Scientist: The target is a BAR domain-containing protein from Steinernema carpocapsae, possibly just one domain of it: MRSSAKRSVSLIFPLPSPRLPLQVICPLRAWITTDFARVNKEIQRLYFDRQEAQSVAPSPSSEMASMMRTKNQLKKEINRDRVNREFDRQTEVVTAEMRKMPTILARHAKIVKSYGEVLRAYHHNASSTFKVAGAQKI

The starting design is an 84-residue minibinder: SDSDAKKLKVLKVALKIPGKGKAKLEKAAEEEDEEALEDAADSAEGVAKLIKKALDALEDGDDDDDDDEDEDEDDEEYLRRIVR

How does it sit?

Colleague: All the structures and binding outcomes here are computed, not measured. Two binder helices lie against a helical face of the target. On the first, L8, L11, L15, K22 and L25 meet largely hydrophobic target residues, including Y47, V94, I43, W31 and L28. The second runs along the target from M98 to R120. Acidic binder residues form salt bridges with the target's R29, R99 and K113.

Scientist: What is the expected binding outcome of L11K relative to the starting design?

Colleague: Likely much impaired. Leucine 11, on the binder's first helix, rests against the target's V94, and the lysine variant has no reliable pose. A charge is probably costly in that nonpolar spot. The starting design remains the running best.

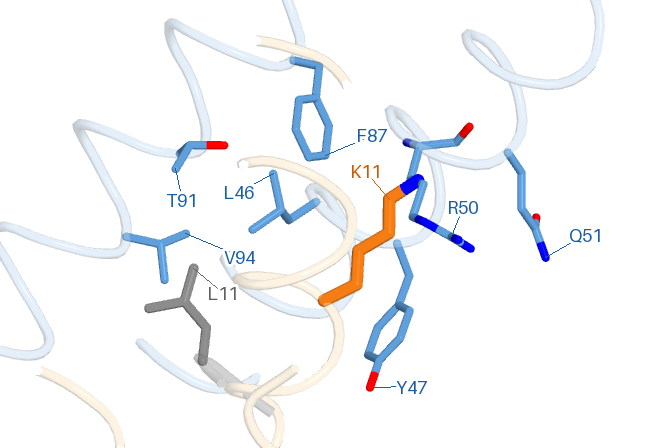
L11K laid onto the earlier pose near target V94, with the old side chain gray, the new one orange and target residues blue. Dashes in these pictures mark polar contacts in a single prediction; the description keeps to bonds found in a majority of the models.

Scientist: Would the E32W variant outcompete the running best?

Colleague: No, it is predicted to lose. The glutamate, in the loop between the binder's helices, touches the target's P21 and Y115. Tryptophan might be too bulky there, but its placement is too uncertain to tell.

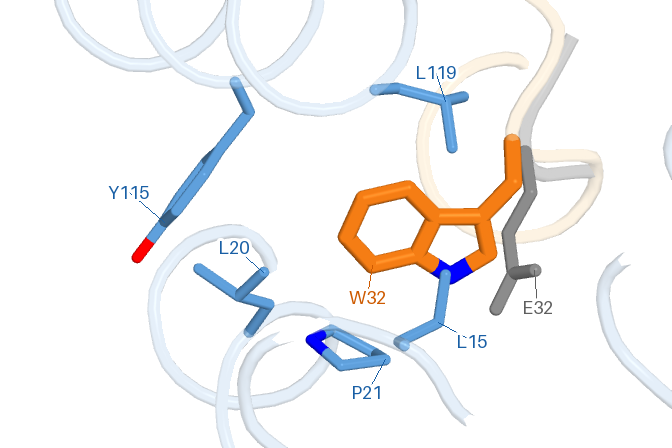
E32W near target P21 and Y115.

Scientist: Should I expect D42F to boost binding?

Colleague: No, expect a steep decline. This second-helix aspartate forms a salt bridge with the target's K113, which phenylalanine cannot do. The variant has no dependable pose, and the lost charge pairing is a plausible cause.

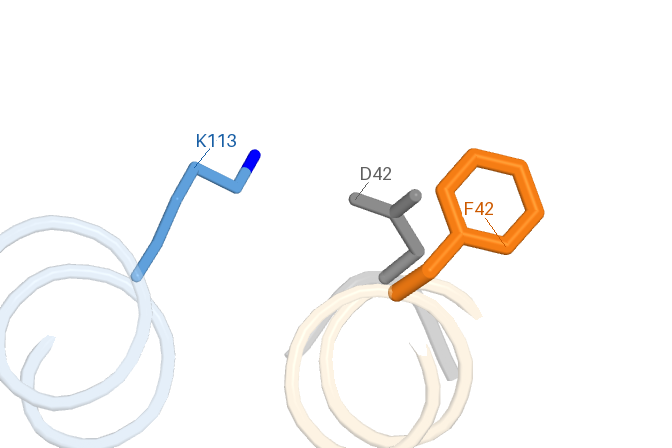
D42F beside target K113.

Scientist: Could D4Y give the binder a tighter hold?

Colleague: No, the predicted hold is looser. Near the start of the first helix, D4 touches the target's F87 and sits close to the like-charged D88. Tyrosine keeps F87 and hydrogen-bonds to D88, which looks favorable. Binder E32 loses target Y115, but the contacts don't clearly explain the decline.

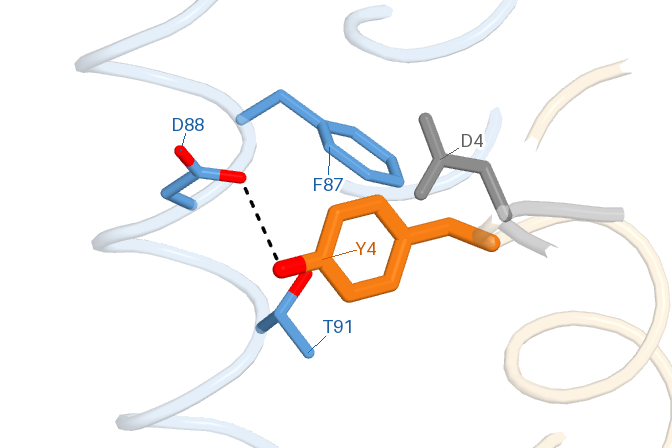
D4Y with target F87, D88 and T91.

Scientist: Would you expect L15V to help the binder engage the target?

Colleague: No, predicted engagement is about the same. This first-helix leucine reaches the target's F36, V39, N40, I43 and M98. Valine keeps only I43 and M98, and binder E26 and E30 lose some packing. A smaller hydrophobic residue seems tolerable, though the leucine stays.

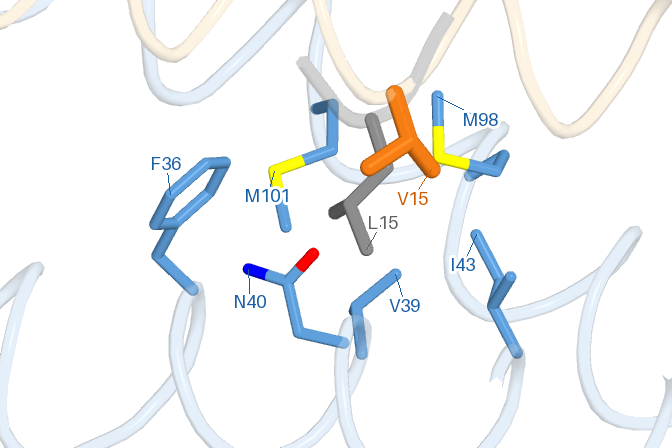
L15V among target F36, V39, N40, I43 and M98.

Scientist: How is E59Q expected to compare with the running best?

Colleague: Likely comparable, so it isn't kept. On the second helix, the salt bridge to the target's R99 becomes a hydrogen bond. The charge may be dispensable because binder D56 also pairs with that arginine.

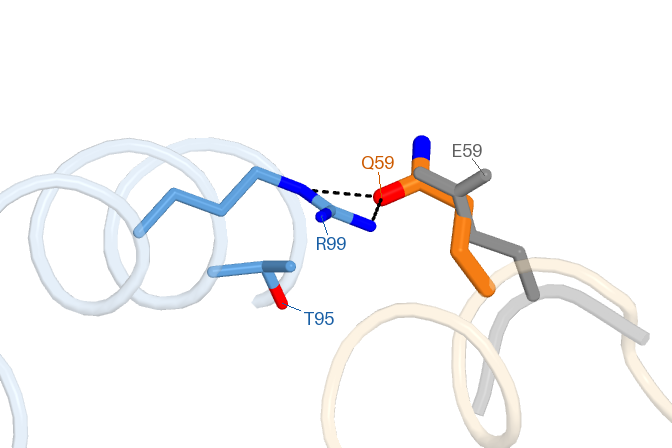
E59Q near target T95 and R99.

Scientist: Would D4S outcompete the running best?

Colleague: Plausibly not; the predictions have them evenly matched. Serine still touches the target's F87 and removes the like charge beside D88. That repulsion apparently costs little, and the aspartate stays.

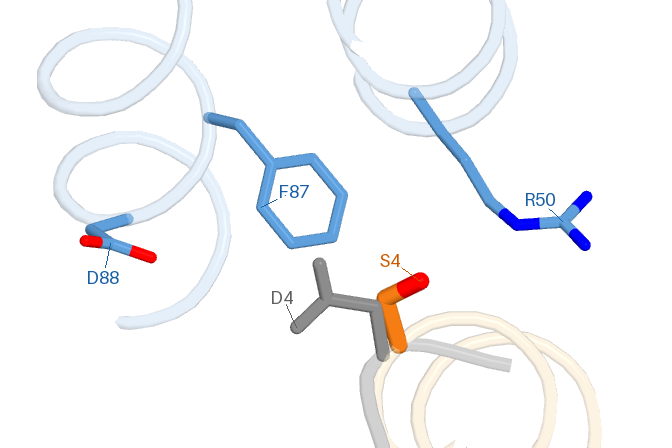
D4S near target F87 and D88.

Scientist: Should I expect a boost from E38W?

Colleague: No, expect a large drop in binding. This second-helix glutamate has no lasting target contact, yet the tryptophan variant cannot be placed with confidence. The contacts leave that unexplained.

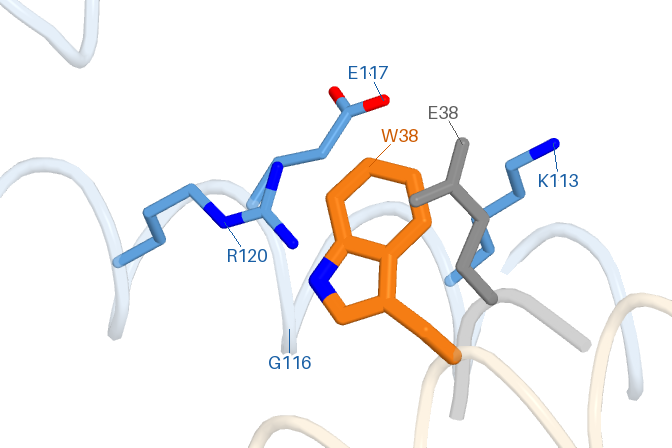
E38W near target K113, E117 and R120.

Scientist: Could A5W tighten the hold?

Colleague: No, a far looser hold is predicted. The first-helix alanine only grazes the target's R50, and tryptophan leaves the pose uncertain. A light contact need not mean there is room for a large ring.

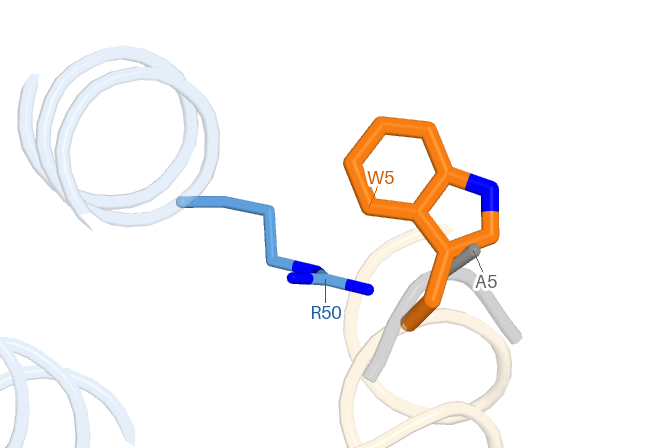
A5W beside target R50.

Scientist: Would you expect D4L to help engagement?

Colleague: No, it is expected to hinder it. Leucine might seem a good partner for the target's F87, but no trustworthy pose emerges. Taken with tyrosine and serine, this suggests the position prefers a small polar residue.

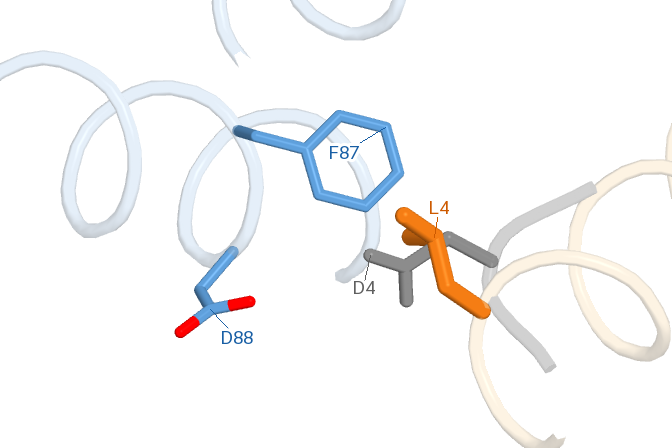
D4L near target F87 and D88.

Scientist: What is the expected outcome of L15K+L25M+A48G?

Colleague: Likely impaired, and the pose shifts. Lysine 15 gives up the leucine's hydrophobic contacts. Further along the first helix, methionine 25 keeps the target's H108 and V112 but loses L28 and A109. On the second helix, glycine 48 only brushes the target's P102 and L105, where alanine sat snugly. Binder K7 gains a salt bridge to target D88. I suspect the charge at 15, but the substitutions can't be separated.

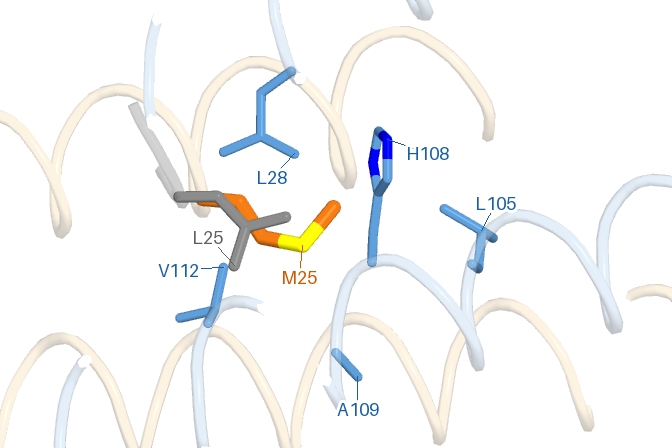
L25M near target L28, H108 and V112.

Scientist: Would the K22Y variant outcompete the running best?

Colleague: Yes, it is predicted to, and it becomes the running best. The first-helix lysine lies against the target's L28, W31 and I32. Tyrosine keeps those, reaches L105 and H108, and hydrogen-bonds to H108. Its ring probably fills this hydrophobic site better while its hydroxyl finds a partner. Binder L15 also gains target M101, though binder L25 loses H108.

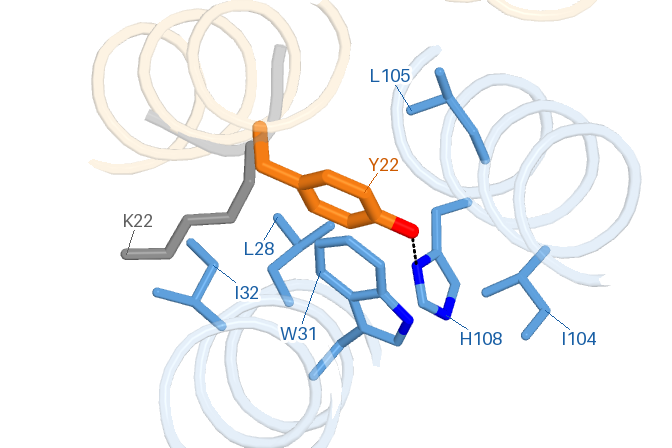
K22Y among target L28, W31, I32, L105 and H108.

Scientist: Should I expect A29R+E45Y+V47S to boost binding?

Colleague: No, expect a decline. At the end of the first helix, the new arginine keeps the target's I25 and adds L20, but approaches the target's own R29, which loses its salt bridge to binder E30. On the second helix, tyrosine 45 gains packing on the target's A106 and A109, while serine 47 nearly loses the valine's contact with L105. Repulsion is a plausible cause, though this trial doesn't isolate it.

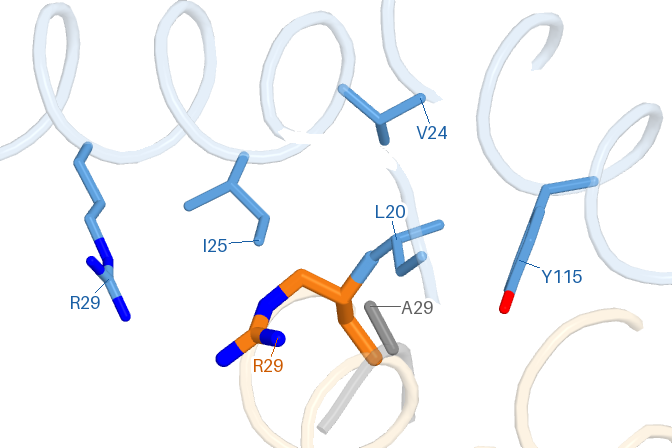
A29R near target L20, I25 and R29.

Scientist: Could A48L give a tighter hold?

Colleague: No, the predicted hold is much looser. The alanine sits against the target's P102 and L105, and with leucine there is no reliable pose. The second helix probably lies too close to the target here for a larger side chain.

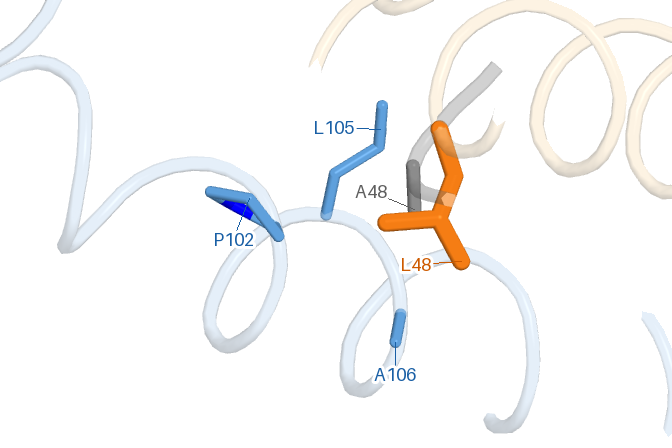
A48L by target P102, L105 and A106.

Scientist: Would you expect L11K to help with Y22 in place?

Colleague: No, it should hinder engagement badly in the model. The pose shifts, and the lysine only skims the target's R50, where leucine met V94. The second helix gains some contacts, but binder L15 loses target V39 and N40, and Y22 loses L28. The charge again seems incompatible with the leucine's site.

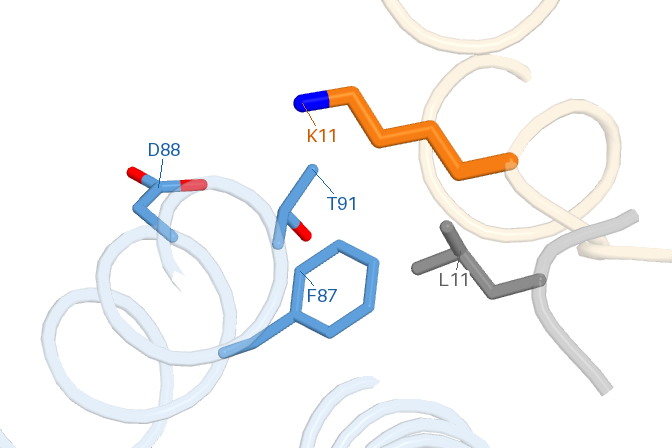
L11K near target F87, D88 and T91, with the old binder laid onto the new pose.

Scientist: What is the expected outcome of A29V relative to the running best?

Colleague: Likely improved, and it is carried forward with Y22. Alanine touches only the target's I25, whereas valine also reaches V24 and V112. A modest hydrophobic enlargement seems to fill spare room without bringing a charge near the target's R29.

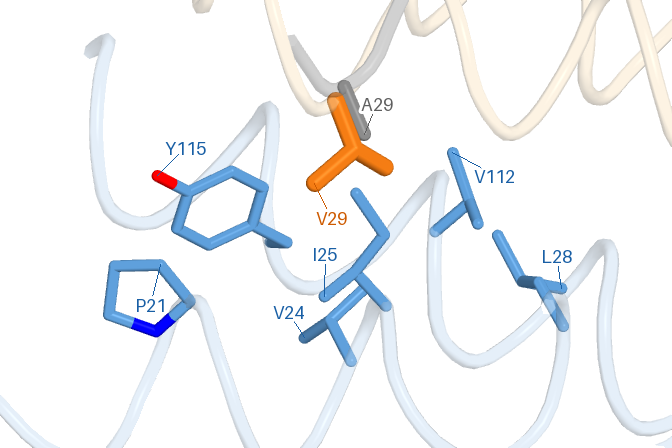
A29V among target V24, I25 and V112.

Scientist: Would L8F+P18I+L55Y outcompete the running best?

Colleague: Plausibly not; they are predicted to be about even. On the first helix, phenylalanine 8 keeps the target's L46 and Y47 but loses R50, and isoleucine 18 settles against W31 and M101, improving on proline's faint contacts. On the second, tyrosine 55 retains the target's M98 and R99, adds P102 and moves its hydrogen bond from R99 to M98's backbone. Binder V47 and A48 lose target L105. Gains and losses may cancel, and none of these substitutions is kept.

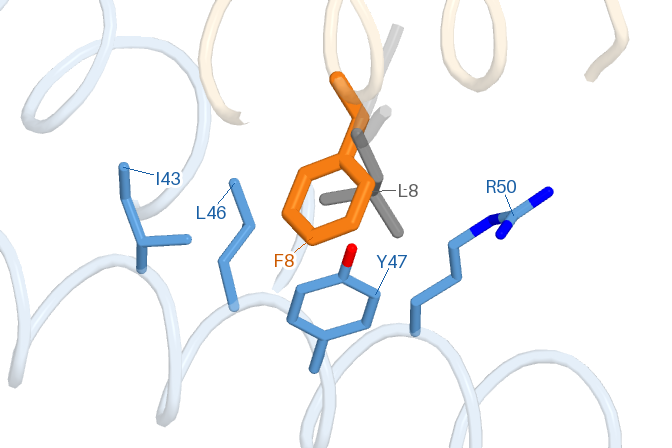
L8F near target L46, Y47 and R50.

Scientist: Should I expect L25M+V47S+L55F to boost binding?

Colleague: Yes, a boost is predicted, making this the running best. Methionine 25 keeps the target's L28 and V112 and adds A109. Serine 47 mostly lets go of target L105. Phenylalanine 55 preserves the leucine's packing on M98 and R99 and its backbone hydrogen bond. Binder L11 gains target T95, and P18 sits more firmly on W31 and L105. No substitution can take the credit alone, and both L25M and V47S also appear in losing combinations.

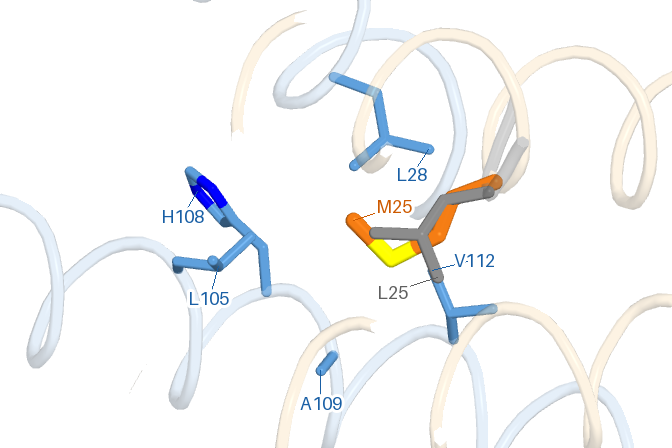
L25M among target L28, A109 and V112.

Scientist: Could L11K+D33S+E45M tighten the hold?

Colleague: No, a looser hold is predicted. Leucine 11 now meets the target's I43, T95 and M98; lysine keeps only T95, adding a hydrogen bond to it. Loop position 33 makes no lasting contact either way, and methionine 45 gains packing on the target's A106 and K110. Binder D4 and L8 lose target F87. Given its record as a single substitution, L11K is the likeliest cause.

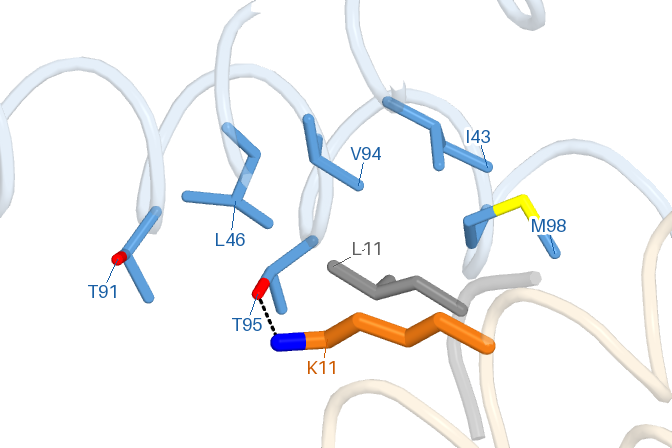
L11K near target I43, T95 and M98.

Scientist: Which design is best overall?

Colleague: The one carrying K22Y+L25M+A29V+V47S+L55F. It has a confidently modelled interface and is predicted to bind far better than the start: SDSDAKKLKVLKVALKIPGKGYAKMEKAVEEEDEEALEDAADSAEGSAKLIKKAFDALEDGDDDDDDDEDEDEDDEEYLRRIVR

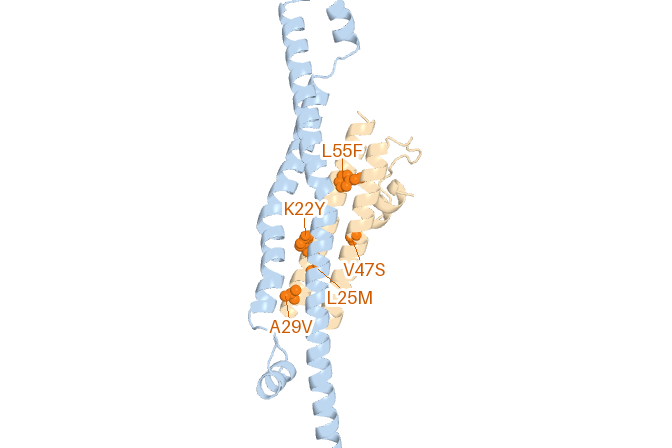
The final complex, with the target pale blue, the binder pale orange and side chains that differ from the start as orange spheres.

Scientist: What does this target want from a binder?

Colleague: The predictions favor a hydrophobic stripe along the first helix: leucine at 11, leucine or valine at 15 against the target's I43 and M98, tyrosine at 22 between its W31 and H108, and valine at 29 by its V24 and I25. Nonpolar residues at binder positions 8, 25 and 55 complete the packing, though methionine 25 and phenylalanine 55 are supported only in combination.

They also favor alanine at binder position 48 and an acid at 42 facing the target's K113. Other binder acids pair with the target's R29, R99 and R120, although glutamine serves at 59. They disfavor lysine at 11, tyrosine or leucine at 4, and tryptophan at 5, 32 or 38, and, less certainly, positive charge at 15 or 29. Added size pays most clearly where it extends an existing hydrophobic contact into room the target leaves open.